Scientist: The target is a bacterial YCII-related domain-containing protein. What is its site like?

Colleague: It spans a helical stretch and neighbouring strands and loops, mixing hydrophobic and charged side chains. All structures and binding effects here are predicted by computation, not measured.

Scientist: The target sequence is: MQFMLQYYYDPTTQPAEDSPEAACEFQEWMARAKAMAEAGVSVAGAPLLPPETATTIRKTRGSFTTTDGPFAETKEVLGGFDLIEVADLDAALEWARNVPGDSGTVEVRPVMNLDDLG

The starting antibody Fv is: VH: EVQLVESGGGLVQPGGSLRLSCAASGYTLSNYELHWVRQAPGKGLEWIGGINPRNGVTIFSPKFKGRFTISADTSKNTAYLQMNSLRAEDTAVYYCARPLIFNIFDYWGQGTLVTVSS VL: DIQMTQSPSSLSASVGDRVTITCRASSSISKYALHWYQQKPGKAPKLLIYSATILESGVPSRFSGSRSGTDFTLTISSLQPEDFATYYCQQAYFGTTFGQGTKVEIK

Modelled complex:
Amino acid sequence: MQFMLQYYYDPTTQPAEDSPEAACEFQEWMARAKAMAEAGVSVAGAPLLPPETATTIRKTRGSFTTTDGPFAETKEVLGGFDLIEVADLDAALEWARNVPGDSGTVEVRPVMNLDDLG
Amino acid sequence: EVQLVESGGGLVQPGGSLRLSCAASGYTLSNYELHWVRQAPGKGLEWIGGINPRNGVTIFSPKFKGRFTISADTSKNTAYLQMNSLRAEDTAVYYCARPLIFNIFDYWGQGTLVTVSS
Amino acid sequence: DIQMTQSPSSLSASVGDRVTITCRASSSISKYALHWYQQKPGKAPKLLIYSATILESGVPSRFSGSRSGTDFTLTISSLQPEDFATYYCQQAYFGTTFGQGTKVEIK
Repeated sequence: MQFMLQYYYDPTTQPAEDSPEAACEFQEWMARAKAMAEAGVSVAGAPLLPPETATTIRKTRGSFTTTDGPFAETKEVLGGFDLIEVADLDAALEWARNVPGDSGTVEVRPVMNLDDLG
Repeated sequence: EVQLVESGGGLVQPGGSLRLSCAASGYTLSNYELHWVRQAPGKGLEWIGGINPRNGVTIFSPKFKGRFTISADTSKNTAYLQMNSLRAEDTAVYYCARPLIFNIFDYWGQGTLVTVSS
Repeated sequence: DIQMTQSPSSLSASVGDRVTITCRASSSISKYALHWYQQKPGKAPKLLIYSATILESGVPSRFSGSRSGTDFTLTISSLQPEDFATYYCQQAYFGTTFGQGTKVEIK
């Protein structure tokens, strides 16, 4: 079964960008990503650039508007994702619980199986 | 122990073709992407492209799209670089390398020399 | 296309000197996508620093990396004889490109 893991963080609680704490946390994320690859569960995944690099396109009655930035300003922002292939939700939640850091939110959502649409 | 070993280099005439192999050991090839980087004698490093062996999807530097193809045989734990219509400027040492996130190449082969000369 | 302009192209220094190598990106890139490699003659490149500032396991602490805007810097605080090599930066923000290299020679 495939699951999308979406990682959210509060920018106001992050360690300083160039601090030893930030570097250590990044190394823990790298170690986790490597563990997922070695386990053969990683289908795709990436960290995302900060929300200010986003571009938002809205379609309304066939017309488009384009704005810089994310579609909404939120306390927690999307920082990255993993698409994983595991046996069940419990296995996905186990991976979700081992994220680095003191705080953050992981949304685990099953991916629709398109083969079942046949 | 992770190891990447290139083979298949040698002397080839302009207009010719050559297939390079990258044999991986100490890990499962399909758990990571596999990329190719070359270095002309006395020159710098030049990224060619990579493959995700799990699904066969490739990415190329725009410079190399069309003449070079990358493939993988997961049953042999081996990736390939097929080079066609070779020119003198393709003379280089060709490395395969394993990326982590952000194309951090943590393991490299020792390289194989391709010489394109009359 | 993001170009990485590396300077100097070569330098000579004495053992114990502080050495600084700079890569400038043609546009803004994430520090996490900037890496440094050491290459000795006849050998494959070796990862030295990744994500601008983080030392790879086994790399001596005399090596450090930093960022200021689009300028990324590799510093060797006290040059040693085994540091004779060519150093490359790599951006992986859009595709992958390497700087042209900096050859470090020991006087």

Colleague: Numbering runs sequentially along each chain, not by an antibody scheme. Antibody residues are labelled heavy or light; the rest are the target's. Each round is compared with the baseline, the best design so far.

Scientist: What happens with aspartate in place of heavy Asn31 and leucine in place of heavy Arg54?

Colleague: The design ranks lower. Heavy Asn31, in CDR-H1, hydrogen-bonds to the backbone of Ala37; aspartate keeps only the packing there. Heavy Arg54, in CDR-H2, bonds to the backbone of Gly40 and Ser42, whereas leucine just grazes Ser42. Both replacements remove hydrogen-bond donors, which probably matters beside backbone carbonyls.

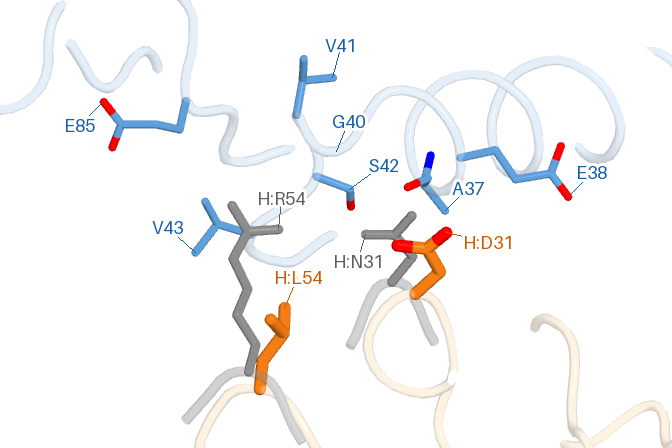
Aspartate in place of heavy Asn31 and leucine in place of heavy Arg54, near Ala37, Gly40 and Ser42, with old side chains gray, new ones orange and target residues blue. The close-ups each come from a single predicted structure, whose polar contacts are dashed; only those that persist from model to model count as bonds in the text.

Scientist: And phenylalanine in place of heavy Ile104, with arginine in place of light Lys31?

Colleague: By the model, that is less likely to bind. In CDR-L1, arginine forms a salt bridge with Glu17 but gives up lysine's backbone bond to Glu17 and salt bridge with Asp18. In CDR-H3, phenylalanine still meets Met30, but heavy Leu100 loses that contact while heavy Phe102 gains it. The larger ring may disturb the loop's fit.

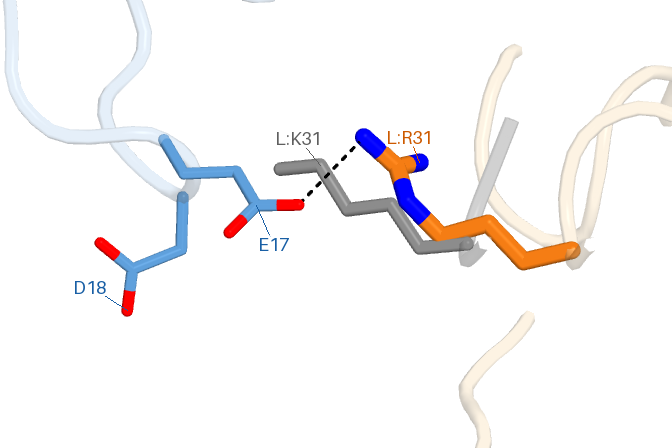
Arginine in place of light Lys31, with Glu17 and Asp18.

Scientist: How about asparagine in place of heavy Tyr27 and phenylalanine in place of light Ser51?

Colleague: It ranks below the baseline. Heavy position 27 hardly reaches the target either way, and light position 51, in CDR-L2, stays against Phe26. Despite new light-chain contacts with Met30 and Lys34, heavy Asn31 leaves Ala37 and heavy Tyr32 loses its bond to Glu38. The tyrosine at heavy 27 may help shape CDR-H1.

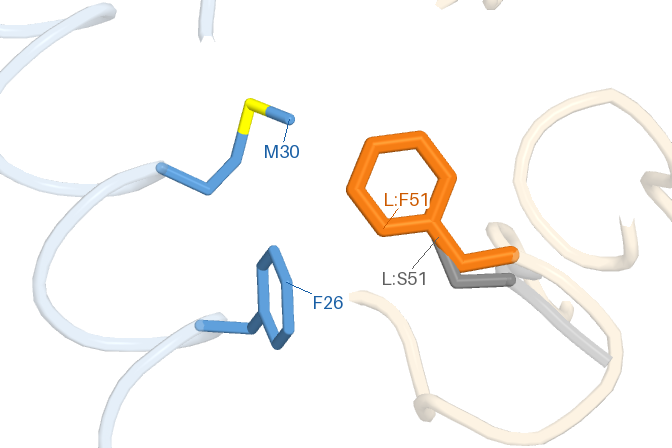
Phenylalanine in place of light Ser51, with Phe26 and Met30.

Scientist: What about valine in place of heavy Ile101 and aspartate in place of heavy Phe102?

Colleague: That ranks far lower. These CDR-H3 residues cover Phe26, Met30 and Pro47. Valine keeps Met30 but loses Pro47, and aspartate loses Phe26 and only brushes Ala46 and Pro47. Shrinking the hydrophobic cover while bringing a charge to a nonpolar patch is the likely cost.

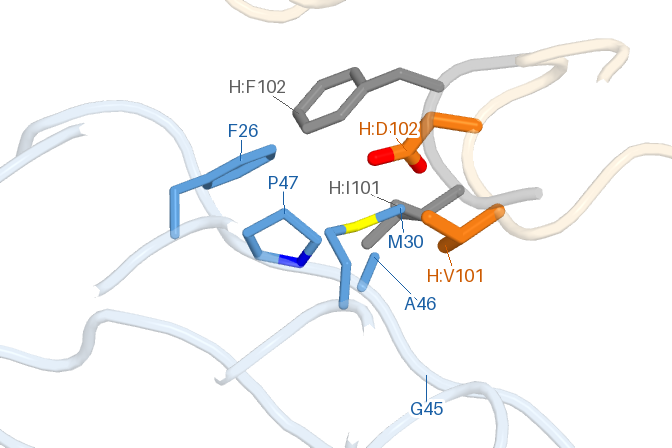
Valine in place of heavy Ile101 and aspartate in place of heavy Phe102, with Phe26, Met30 and Pro47.

Scientist: Suppose the round has leucine in place of heavy Ile104 and tyrosine in place of heavy Asp106.

Colleague: The model makes it much less likely to bind. In the baseline, heavy Ile104 rests on Met30 and heavy Asp106 forms a salt bridge with Lys34. Tyrosine cannot supply that charge, but the variant has no reliable placement, so the cause is uncertain.

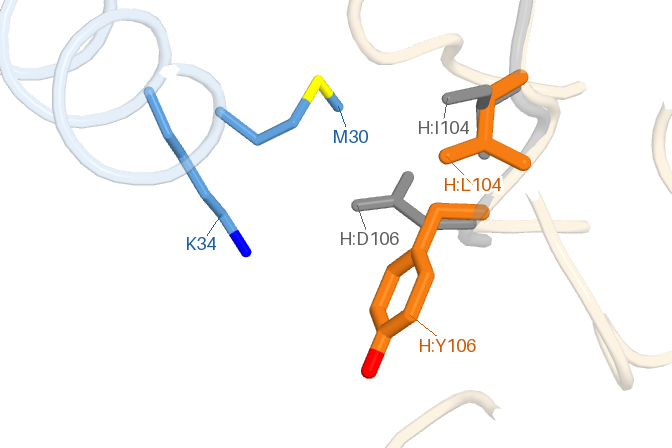
Leucine in place of heavy Ile104 and tyrosine in place of heavy Asp106, overlaid on the earlier pose beside Met30 and Lys34.

Scientist: And serine in place of heavy Arg98, with tyrosine in place of light Leu55?

Colleague: This pair ranks lower. Serine removes a positive charge close to Lys34, and heavy Tyr107 gains a hydrogen bond to that lysine. The new light tyrosine only skims Gln27, while light Lys31 loses its backbone bond to Glu17. The contacts explain this poorly; arginine at the base of CDR-H3 may support the loop.

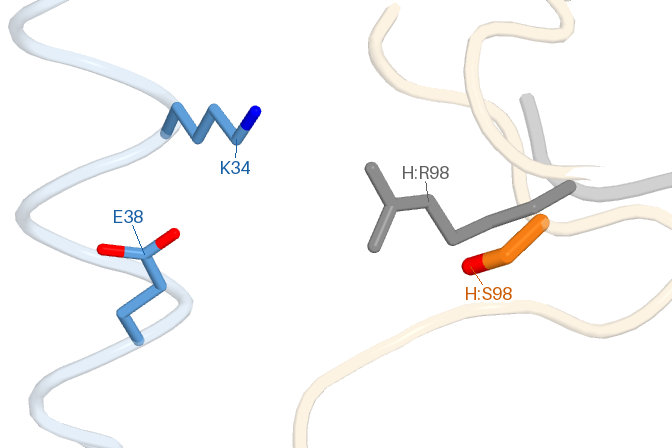
Serine in place of heavy Arg98, with Lys34 and Glu38.

Scientist: What comes of isoleucine in place of heavy Leu100 and leucine in place of light Ser51?

Colleague: It falls far down the ranking. The original residues lie against Met30 and Phe26 respectively, and the variant yields no trustworthy pose to compare. Altered branching or added bulk could crowd the helix. Both rounds that enlarge light Ser51 rank lower, though neither isolates it.

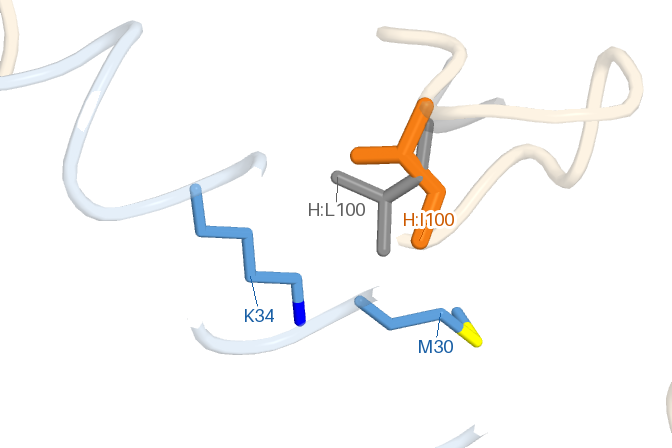
Isoleucine in place of heavy Leu100, with Met30 and Lys34.

Scientist: How does threonine in place of heavy Asn31 fare, with leucine in place of heavy Arg54?

Colleague: Binding is less likely, by the model. Threonine touches Ala37 and Glu38 without asparagine's backbone bond, and leucine again loses the bonds to Gly40 and Ser42. Packing alone seems a poor substitute along this edge.

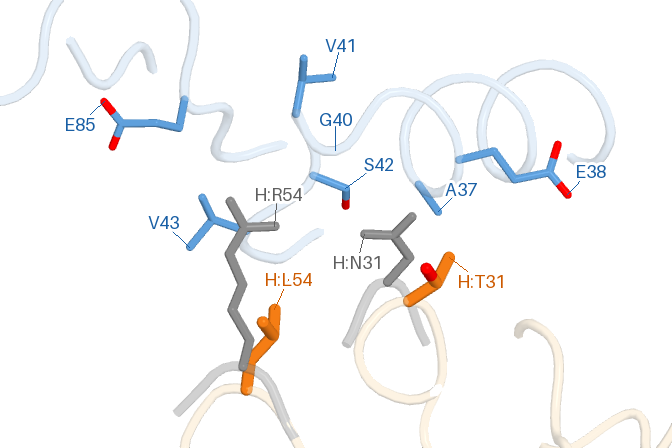
Threonine in place of heavy Asn31 and leucine in place of heavy Arg54, with Ala37, Glu38, Gly40 and Ser42.

Scientist: What about phenylalanine in place of both heavy Tyr32 and light Tyr32?

Colleague: That ranks higher and becomes the baseline. The heavy ring stays on Ala37 and Glu38, without its hydrogen bond to Glu38. The light ring adds Glu17 and Ala22 to its contact with Phe26. Light Ser30 now bonds to Glu17 and light Tyr50 reaches Met30, although light Lys31 loses its polar contacts. Shedding the hydroxyls may let the rings sit more snugly, but either replacement could be responsible.

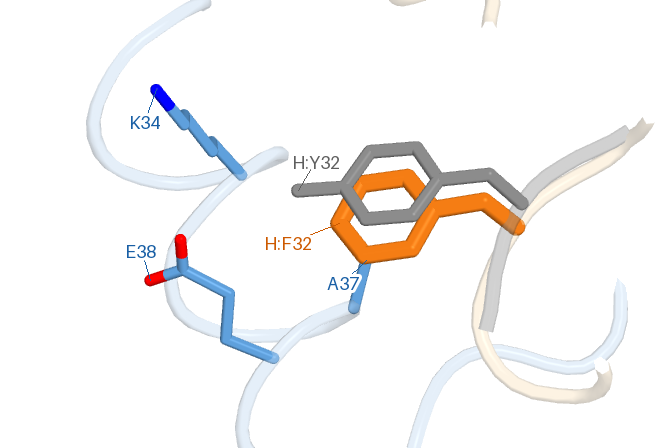
Phenylalanine in place of heavy Tyr32, with Lys34, Ala37 and Glu38.

Scientist: And isoleucine in place of heavy Asn55, with tyrosine in place of heavy Phe102?

Colleague: The model finds this more likely to bind, so both replacements join the baseline. Isoleucine lightly touches Val43, where asparagine has no consistent target contact. Tyrosine keeps the aromatic packing on Phe26 and Pro47. Such small contact changes do not clearly explain the gain.

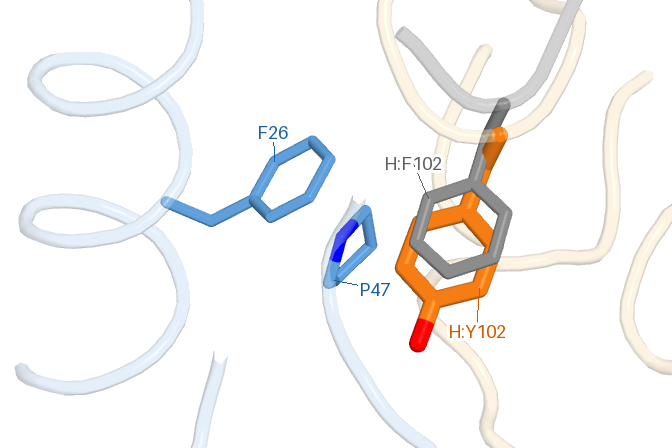
Tyrosine in place of heavy Phe102, with Phe26 and Pro47.

Scientist: What follows from valine in place of both heavy Phe32 and heavy Arg54?

Colleague: A much lower rank. In this baseline, heavy Phe32 spans Lys34, Ala37 and Glu38, while valine scarcely reaches Ala37. Heavy Arg54 now has a salt bridge with Glu85 as well as its backbone bonds; valine retains only packing on Val43. Both positions appear to need more reach.

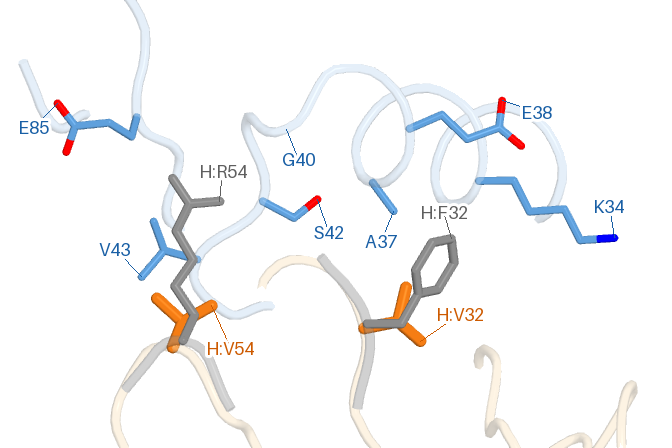
Valine in place of heavy Phe32 and heavy Arg54, with Lys34, Ala37, Glu38, Gly40, Ser42 and Glu85.

Scientist: How about isoleucine in place of light Lys31 and phenylalanine in place of light Ile54?

Colleague: The rank is about the same, and the baseline stays. Isoleucine still lies against Glu17 and adds a backbone hydrogen bond, while phenylalanine keeps the contacts with Ala23 and Gln27. Light Phe32 picks up Ala23, but some packing on Phe26 and Met30 goes. Gains and losses may cancel.

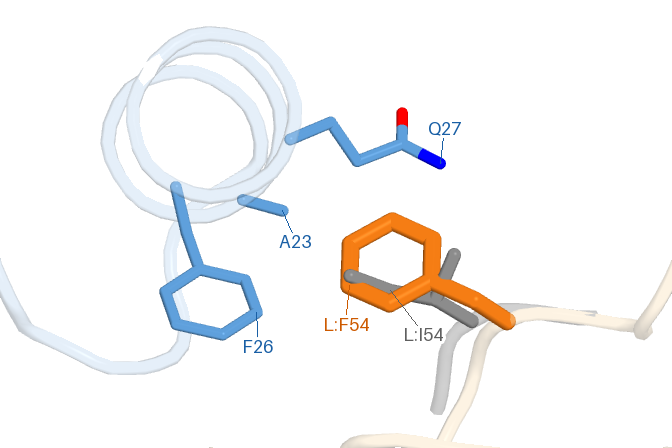
Phenylalanine in place of light Ile54, with Ala23, Phe26 and Gln27.

Scientist: And valine in place of heavy Asn31, with serine in place of light Lys31?

Colleague: That design ranks lower. Serine gains hydrogen bonds with Glu17 and Asp18, but valine loses the backbone bond to Ala37 and barely meets it. Every replacement of heavy Asn31 loses that bond and ranks lower, suggesting it matters, though each comes with another change.

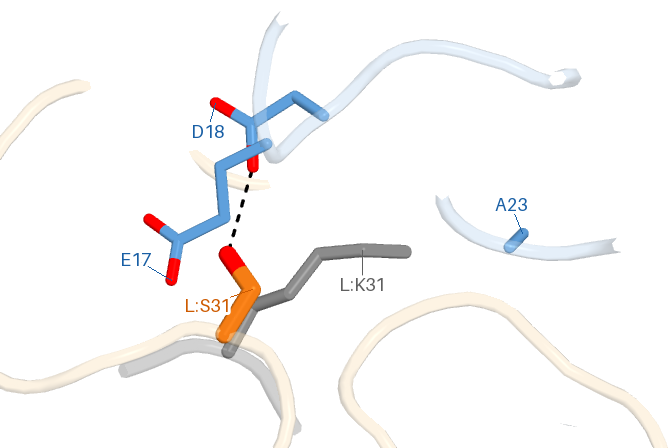
Serine in place of light Lys31, with Glu17 and Asp18.

Scientist: What about leucine in place of heavy Ile101 and tryptophan in place of light Tyr50?

Colleague: By the model it is about as likely to bind, so neither is carried forward. Leucine keeps Met30 and trades Phe26 for Ala33. Tryptophan, a framework replacement, still covers Phe26 and Met30, but packs against Gln27 where tyrosine hydrogen-bonds. Similar hydrophobic coverage probably accounts for the tie.

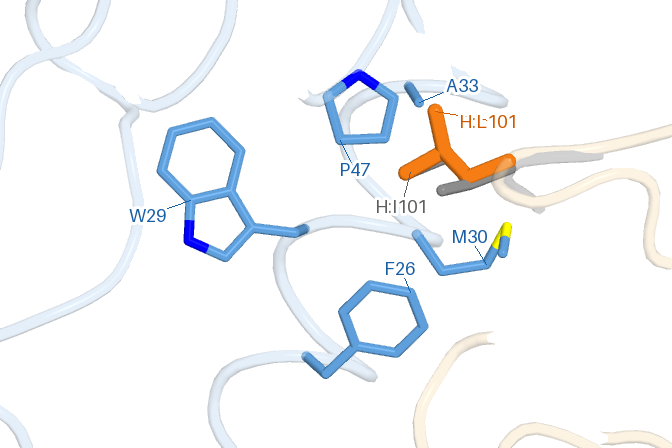
Leucine in place of heavy Ile101, with Phe26, Met30 and Ala33.

Scientist: Which design is best overall?

Colleague: The one with heavy Phe32, heavy Ile55, heavy Tyr102 and light Phe32. It ranks far higher than the start, with a confidently predicted interface: VH: EVQLVESGGGLVQPGGSLRLSCAASGYTLSNFELHWVRQAPGKGLEWIGGINPRIGVTIFSPKFKGRFTISADTSKNTAYLQMNSLRAEDTAVYYCARPLIYNIFDYWGQGTLVTVSS VL: DIQMTQSPSSLSASVGDRVTITCRASSSISKFALHWYQQKPGKAPKLLIYSATILESGVPSRFSGSRSGTDFTLTISSLQPEDFATYYCQQAYFGTTFGQGTKVEIK

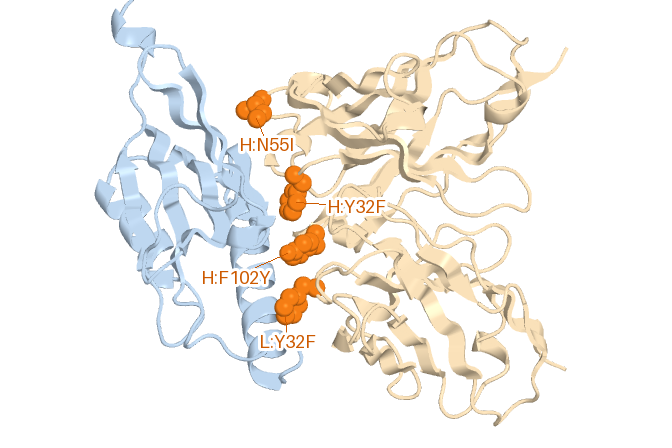
The final complex, with the target pale blue, the binder pale orange and side chains that differ from the start as orange spheres.

Scientist: So what does this target want from a binder?

Colleague: The predictions favor hydrophobic cover over Phe26, Met30 and Pro47: aliphatic side chains at heavy 100, 101 and 104, and rings at heavy 102, light 32 and light 50. They favor phenylalanine at heavy 32 along the helix, and donors for the target's backbone: heavy Asn31 for Ala37, and heavy Arg54 for Gly40 and Ser42, with its charge reaching Glu85. Light Ser30 and light Arg67 supply polar partners for the acidic loop at Glu17, while light 31 and light 54 seem more tolerant.

With the caution that all replacements come in pairs, the predictions argue against a charge at heavy 102, bulk at light 51, a small side chain at heavy 32, losing those donors, or disturbing heavy Arg98, Leu100, Ile104 and Asp106 in CDR-H3.